Editing a minibinder against 4-amino-4-deoxychorismate mutase

The target is 4-amino-4-deoxychorismate mutase from Actinomycetes, possibly a single domain of it.

Target sequence: MATTEPNRSEPEQQLAALRAELDALDEQLLDVVRRRVEVCVRIAHHKSAHGVPMMQPHRIGVVHERAARYGERHGVDREFLRRLYDLIIEETCRVEDLVMGNTPAH

Starting binder sequence: GPPVDLREIAELTREFDRGFPAPRYRLYGYFVRRALPLVAIGKFTRDEYEFTLEMLRAAVEEAREYGELTPAARRVVRRLRRYFARYV

Folding the sequences together gives this model.
């Protein structure tokens, strides 16, 4: 079967290439998120095994401030990075609570 | 500790959302909601209490910065502080 030549203008071909670049970046992002969750699970097991308290309040401020400084240096919106890390912290705490048995039974 | 009242827990959760509705308070709301059932299952330790109070303080401080520290916000923080103090 002959490869169907797309009926795309040059601008449309350029857009498709940029979207492929985004798709590749998105796969890297998802993989990093997965790996980060796996580290959080290992941290939770360590905390559970050694009686380490789950929550360290200053760590939340440190994470937010580091993200904000990164955004200032690299032109990424401060409020976007705040919201991104709020979701990341929330998921991290959910996972750690599950591992450490800090959730109500159904 | 005193018996846990599930209606009070539900009311406090709803009141926090009304007092702090903007997305910037989402994480504080998560920690408040998380702390309430920890009381119910007997896992509300001194460390959890101190962390929860710090999250309430941070919510108030941020609301003050944004001019969003309404009477409703002040009221729910007082209620939450009283609630958690019973179980520590």
């Amino acid at each position: 079967m002959a490869t169907t030549e797309p009926n795309r203008s040059e601008p449309e071909q350029q857009l498709a290439a940029l979207r492929a670049e985004l798709d590749a970046l998105d796969e890297q992002l998802l993989d990093v998120v997965r790996r980060r969750v796996e580290v959080c699970v290992r941290i939770a097991h360590h905390k559970s095994a050694h009686g380490v308290p789950m929550m360290q309040p200053h760590r939340i401020g440190v994470v937010h401030e580091r993200a904000a400084r990164y955004g200032e240096r690299h032109g990424v919106d401060r409020e976007f990075l705040r919201r991104l890390y709020d979701l990341i912290i929330e998921e991290t705490c959910r996972v750690e609570d599950l591992v450490m048995g800090n959730t109500p039974a159904h | 500790g005193p018996p846990v009242d599930l209606r009070e827990i539900a009311e406090l959760t709803r009141e926090f959302d009304r007092g702090f509705p903007a997305p910037r308070y989402r994480l504080y709301g998560y920690f408040v909601r998380r702390a309430l059932p920890l009381v119910a299952i007997g896992k509300f330790t001194r460390d959890e209490y101190e962390f929860t109070l710090e999250m309430l303080r941070a919510a108030v401080e941020e609301a003050r910065e944004y001019g969003e520290l309404t009477p409703a916000a002040r009221r729910v923080v007082r209620r939450l502080r009283r609630y958690f103090a019973r179980y520590v």

All structures and binding outcomes here are computer predictions, not measurements.

Round 1. What does Val88Pro, at the binder's C-terminus, do to the starting design?

Result: The modelled interaction gets weaker. Val88 has no stable contact with the target, yet the proline variant cannot be placed with confidence. The contacts do not explain this, and the starting design remains the current lead.

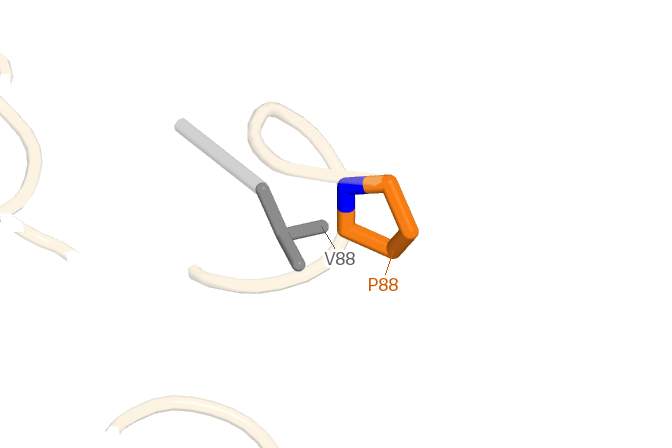
Val88Pro, with no target residue near enough to draw; close-ups show old side chains in gray, new ones in orange and target residues in blue. Throughout, dashed lines are the polar contacts of just the one model drawn; a bond that most other predictions lack is treated as absent in the text.

Round 2. How does the binder fare with Leu27Tyr/Tyr30Ile, both in helix 2?

Result: The modelled interaction weakens, and the edits are dropped. Leu27 rests against target Asp86, Ile89 and Glu90, while Tyr30 lies on target Glu90 and Cys93 and hydrogen-bonds to the backbone of Arg94. The variant has no reliable pose. Tyrosine may be too bulky at 27, or isoleucine a poor substitute for the ring at 30.

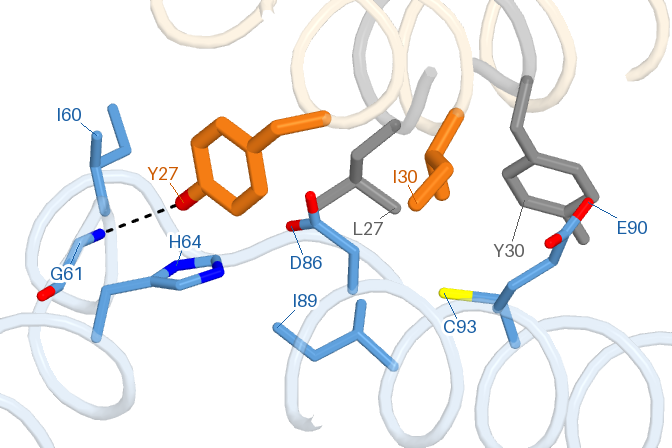
Leu27Tyr/Tyr30Ile among target residues including Asp86, Ile89, Glu90 and Cys93.

Round 3. What follows from Lys43Glu, in the loop between binder helices 2 and 3?

Result: The modelled interaction becomes much weaker, so lysine stays. Lys43 lies against target Gly101 and Asn102, and with glutamate the model finds no convincing arrangement. Lysine's positive charge or long reach may matter beside this end of the target's acid-rich helix.

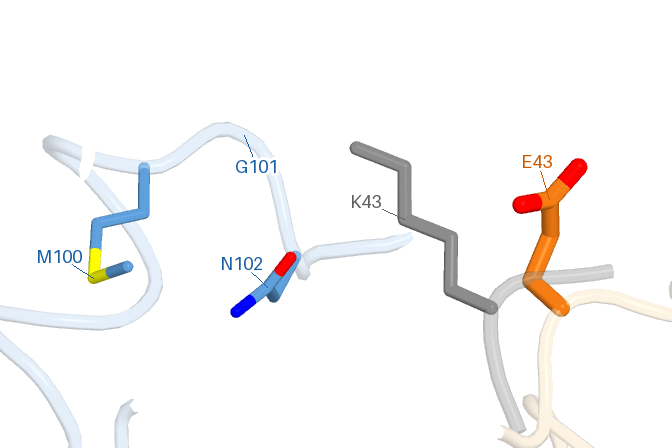
Lys43Glu overlaid on the earlier design's pose, beside target Met100, Gly101 and Asn102.

Round 4. What happens with Leu38Asn/Ile41Phe/Glu54Leu, spread over binder helices 2 and 3?

Result: A much weaker modelled interaction rules out the set. In the current lead, Leu38 touches target Asn102, Ile41 meets Asn102 and Pro104, and Glu54 leans on target Pro57. The variant's placement is uncertain. Added polarity at 38 or bulk at 41 could spoil the fit against the target's tail, but no edit is tested alone.

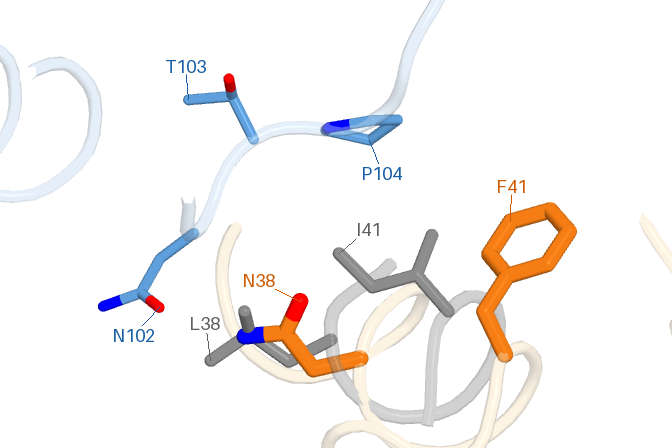
Ile41Phe and Leu38Asn overlaid on the earlier design's pose, with target Asn102, Thr103 and Pro104.

Round 5. What is the effect of Leu6Pro, in binder helix 1?

Result: The modelled interaction gets stronger, and this variant becomes the current lead. Neither residue at position 6 holds a contact with the target, although binder Ile41 now also reaches target Thr103. Proline is often tolerated at the start of a helix, and any benefit is presumably indirect.

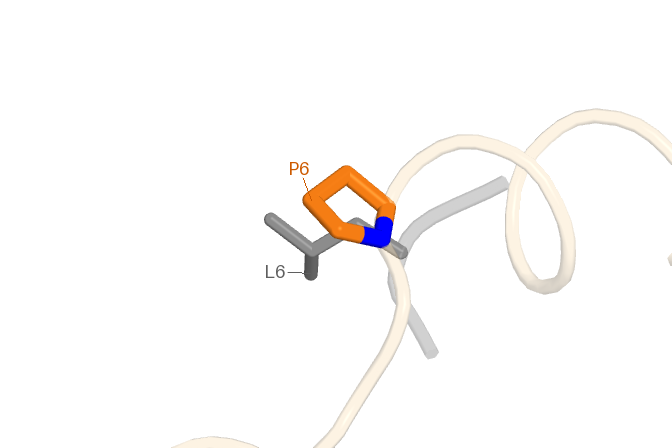
Leu6Pro, with no target residue within drawing distance.

Round 6. How does Ala22Gly/Pro37Arg/Met55Gln, in a binder loop, helix 2 and helix 3 respectively, compare with the current lead?

Result: The modelled interaction strengthens, and all three edits are carried forward. Arg37 keeps proline's contact with target Pro104 and adds a salt bridge to target Asp97. Binder Gln55 only grazes target Ile60, which methionine rested against, and position 22 stays off the interface. Binder Tyr30 loses its hydrogen bond to target Arg94, and binder Phe31 its contact with target Ile89. The new charge pair is a plausible contributor, but the credit cannot be divided.

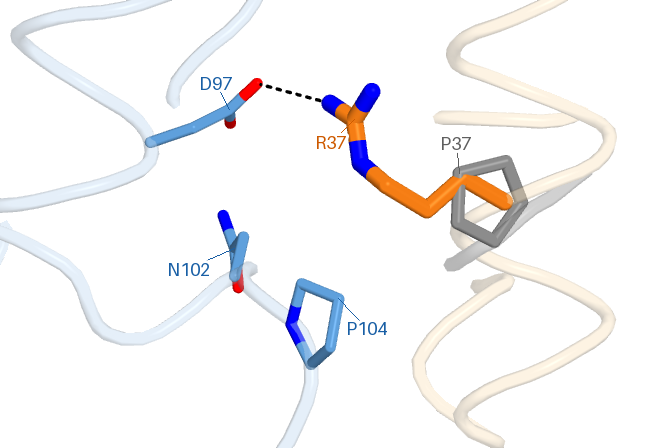
Pro37Arg with target Asp97, Asn102 and Pro104.

Round 7. What comes of Thr13Ile, in binder helix 1?

Result: The edit gives a stronger modelled interaction and joins the current lead. Neither side chain makes a lasting contact with the target, so the interface offers no explanation. Isoleucine is more hydrophobic and suits a helix better than threonine, which might steady the binder's own fold.

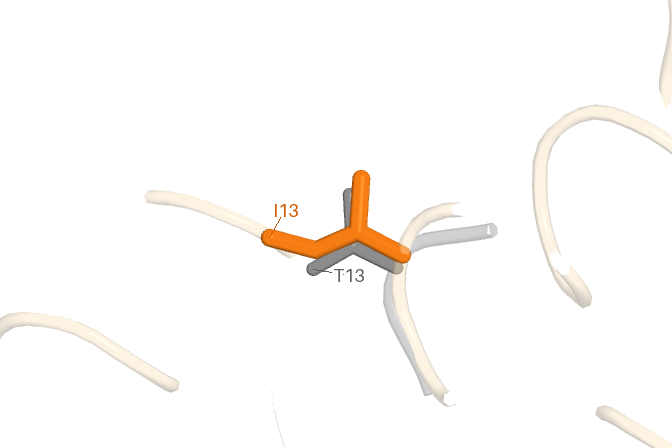
Thr13Ile, with no target residue close enough to show.

Round 8. How does the design respond to Arg26Lys/Tyr30Met, in binder helix 2?

Result: The modelled interaction gets much weaker, and the pair is discarded. Arg26 forms a salt bridge with target Glu90, which Lys26 fails to keep despite having the same charge. Met30 still touches target Glu90 and Cys93. Binder Phe51 gains contact with target Gln56, and binder Glu54 with target Pro57 and His58, without making up the difference. The lost salt bridge, the lost ring or both could be responsible.

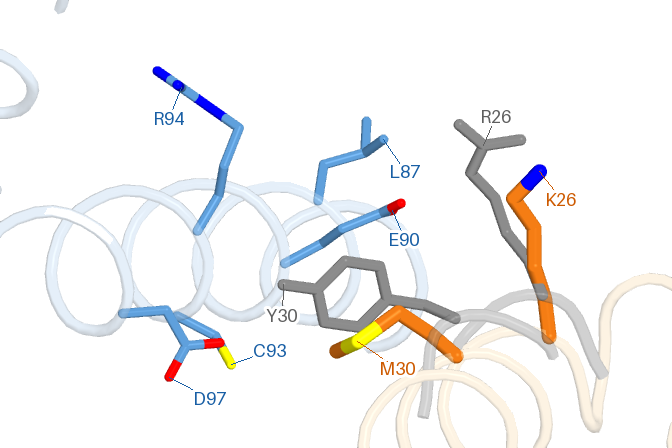
Tyr30Met and Arg26Lys near target Leu87, Glu90, Cys93, Arg94 and Asp97.

Round 9. What does Arg34Phe, in binder helix 2, change?

Result: The modelled interaction is far weaker, and arginine is kept. Arg34 lies along target Met54 and Met55 and forms a salt bridge with target Asp97. The phenylalanine variant yields no trustworthy pose. This site appears to need both a flexible hydrocarbon stem for the methionines and a positive tip for the aspartate, and a rigid, uncharged ring cannot supply that combination.

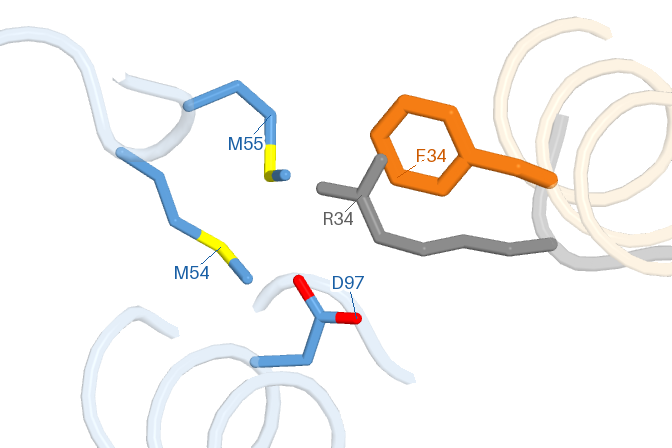
Arg34Phe overlaid on the earlier design's pose, with target Met54, Met55 and Asp97.

Round 10. Where does Arg75Glu/Val88Pro, in binder helix 4 and at the C-terminus, leave the design?

Result: The modelled interaction grows stronger, making this the current lead. Neither position engages the target before or after. Elsewhere, binder Phe51 picks up target Gln56 and binder Glu54 meets target Pro57 and His58, while binder Arg37 leaves target Pro104. Val88Pro alone was unfavorable in round 1, but the rest of the binder has since changed, so the gain cannot be assigned to Arg75Glu.

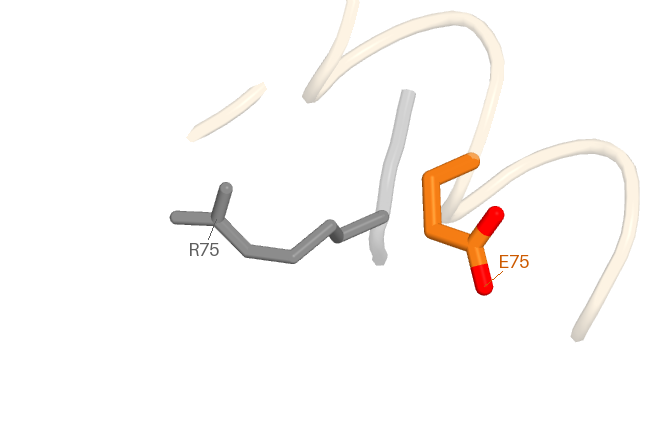
Arg75Glu, with no target residue near enough to appear.

Round 11. What happens with Leu27Val/Gln55Ser, in binder helices 2 and 3?

Result: The modelled interaction weakens sharply, and neither edit is kept. Val27 retains target Asp86 but loses leucine's contacts with Ile89 and Glu90. Binder Gln55 by now hydrogen-bonds to the backbone of target Pro57, whereas serine makes no consistent contact. Binder Arg37 regains target Pro104. Both replacements seem too short for their sites, though their separate costs are unknown.

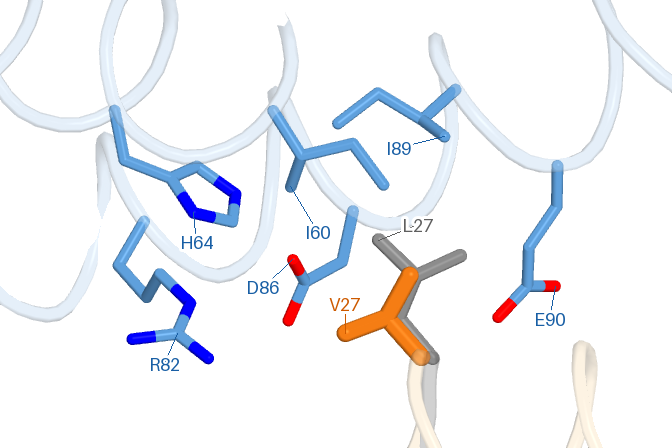
Leu27Val among target residues including Ile60, Asp86, Ile89 and Glu90.

Round 12. How does Tyr30His, in binder helix 2, fare?

Result: The modelled interaction gets weaker, so tyrosine stays. Histidine still lies against target Glu90 and Cys93, but its neighbors shift: target Cys93 trades binder Phe31 for Arg34. Binder Glu54 also loses target His58, and binder Gln55 its hydrogen bond to target Pro57. The smaller, more polar ring may seat the binder less well than tyrosine does.

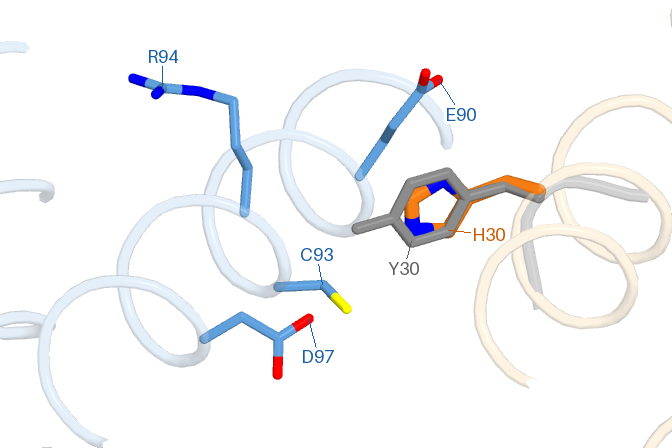
Tyr30His beside target Glu90, Cys93, Arg94 and Asp97.

Round 13. What is the effect of Lys43Asn, in the binder loop after helix 2?

Result: The modelled interaction becomes much weaker, and the edit is set aside. Lys43 now only brushes target Gly101 and Asn102, whereas asparagine hydrogen-bonds to both, through the backbone in the case of Gly101. Binder Arg26 and Arg37 gain target Leu87 and Pro104, respectively. However, binder Arg24 loses its backbone hydrogen bond to target Arg82, and binder helix 3 loses target Gln56 and His58. Together with round 3, this suggests that lysine's charge or length matters more than local hydrogen bonds.

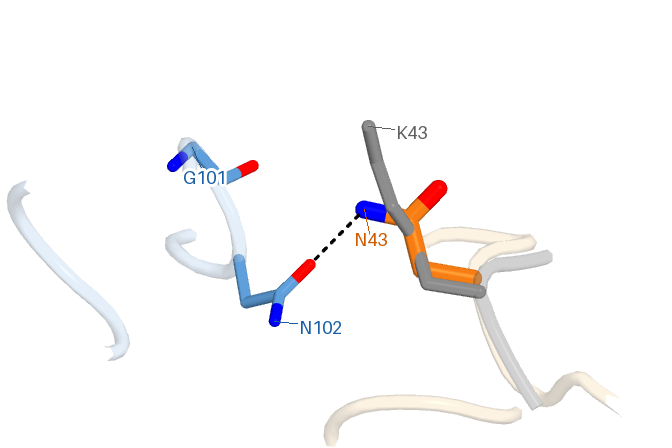
Lys43Asn with target Gly101 and Asn102.

Round 14. What follows from Tyr30Gln/Glu54Asp/Glu62Asp, across binder helices 2 and 3?

Result: The set leaves the modelled interaction far weaker and is dropped. Gln30 keeps target Glu90 but loses Cys93. Asp54 falls short of target Pro57 and His58, while Asp62 preserves the salt bridge with target Arg82. Binder Arg24, Ile41 and Phe51 also lose target Arg82, Asn102 and Gln56, respectively. Less coverage at 30 and less reach at 54 are plausible causes, though neither is isolated.

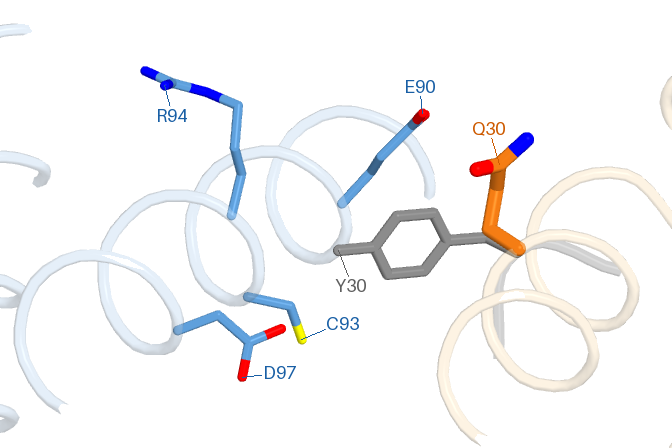
Tyr30Gln facing target Glu90, Cys93, Arg94 and Asp97.

Round 15. How does the binder respond to Asp47Ser/Phe51Glu, both in helix 3?

Result: The modelled interaction gets much weaker, and the current lead stands. Phe51 spans target Met55, Gln56, Pro57 and Ile60, of which glutamate keeps only Pro57. Ser47 scarcely reaches target Pro53, where Asp47 rested. Binder Glu54 and Gln55 lose target His58 and Pro57, and target Pro104 trades binder Ile41 for Arg37. Putting a charge on this largely hydrophobic patch is probably costly, although Asp47Ser may contribute.

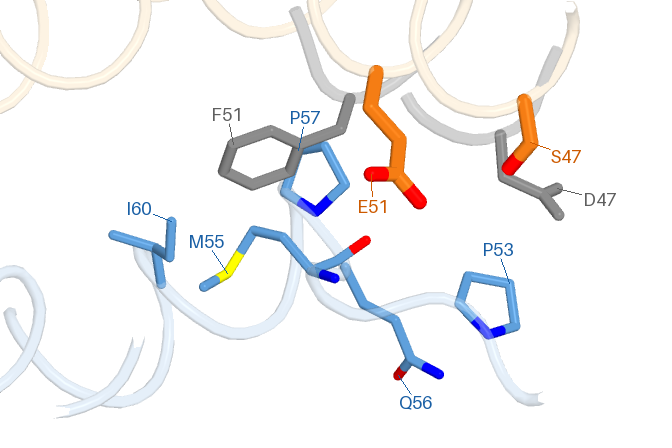
Phe51Glu and Asp47Ser with target Pro53, Met55, Gln56, Pro57 and Ile60.

Round 16. What comes of Phe51Trp/Glu54Met/Tyr66Ser, all in binder helix 3?

Result: A weaker modelled interaction means these edits are not adopted. Trp51 still covers target Met55, Pro57 and Ile60 but misses Gln56. Binder Met54 keeps target Pro57 without His58, and Ser66 lacks tyrosine's hydrogen bond to target Glu79. Binder Gln55 loses its bond to target Pro57, while binder Arg26 and Tyr30 gain target Leu87 and Arg94. The larger ring seems to fit the hydrophobic patch, so the decline may owe something to the lost polar contacts.

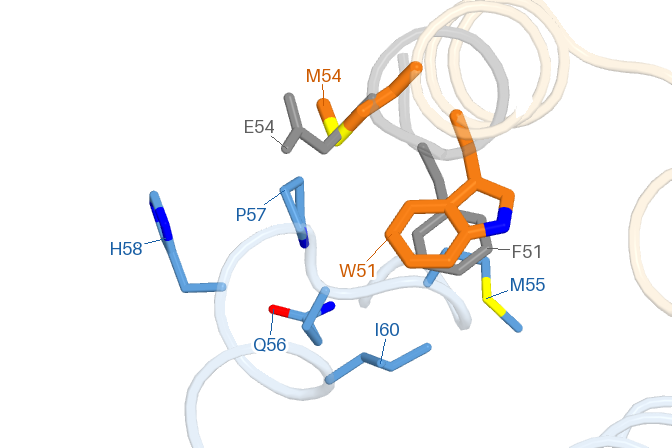
Phe51Trp and Glu54Met near target Met55, Gln56, Pro57, His58 and Ile60.

Round 17. What does Leu27Asn, in binder helix 2, do?

Result: The modelled interaction weakens greatly, and leucine is retained. Asparagine hydrogen-bonds to target His64 and still touches Asp86, but gives up Ile89 and Glu90. The new bond apparently cannot replace leucine's hydrophobic fit. Tyrosine and valine also fared poorly here, albeit alongside other edits, which suggests that shape matters as well.

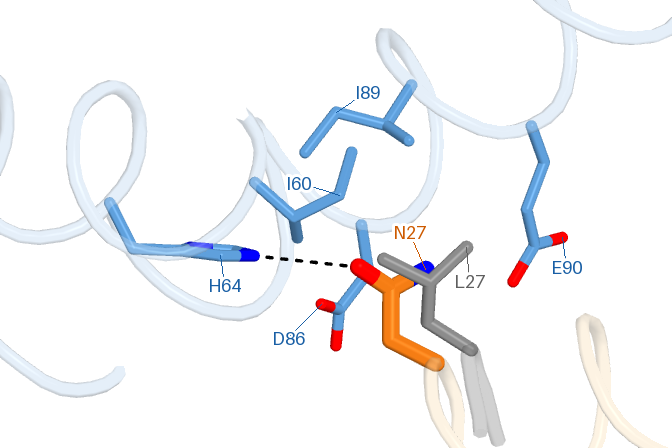
Leu27Asn among target Ile60, His64, Asp86, Ile89 and Glu90.

The best design overall is the one from round 10, carrying Leu6Pro/Thr13Ile/Ala22Gly/Pro37Arg/Met55Gln/Arg75Glu/Val88Pro. Its modelled interaction is much stronger than that of the starting design, and its interface is predicted with confidence.

Final binder sequence: GPPVDPREIAELIREFDRGFPGPRYRLYGYFVRRALRLVAIGKFTRDEYEFTLEQLRAAVEEAREYGELTPAAREVVRRLRRYFARYP

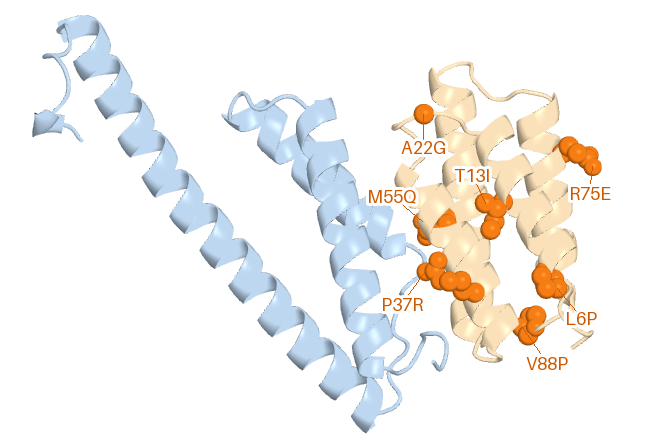
The whole final complex, with the target in pale blue, the binder in pale orange and side chains that differ from the start as orange spheres.

The predictions favor a binder whose helices 2 and 3 carry the interface. In helix 2, they favor a medium-sized aliphatic Leu27 against target Asp86, Ile89 and Glu90, a large aromatic Tyr30 over target Glu90 and Cys93, and a long, positive Arg34 joining the target's Met54 and Met55 to Asp97. Binder Phe31, never varied, covers target Met55, Ile60 and Cys93, while the aliphatic Leu38 and Ile41 meet the target's tail around Asn102.

In helix 3, the preferred design sets an aromatic Phe51 on the patch formed by target Met55, Gln56, Pro57 and Ile60, with Asp47 beside target Pro53. Long polar side chains line the edge: binder Glu54 and Gln55 near target Pro57, Glu62 paired with target Arg82, and Tyr66 bonded to target Glu79. These positions were changed only in combination, so their individual importance is less certain.

Binder Lys43 is favored, and Arg26 is prudent to keep, although neither holds a stable contact in the final model. The predictions argue against removing the positive charge at 34 or 43, making 27 or 51 polar, shortening side chains that reach the target, or trading a hydrophobic fit for a new hydrogen bond. They also leave room for edits away from the interface, where several of the retained changes lie.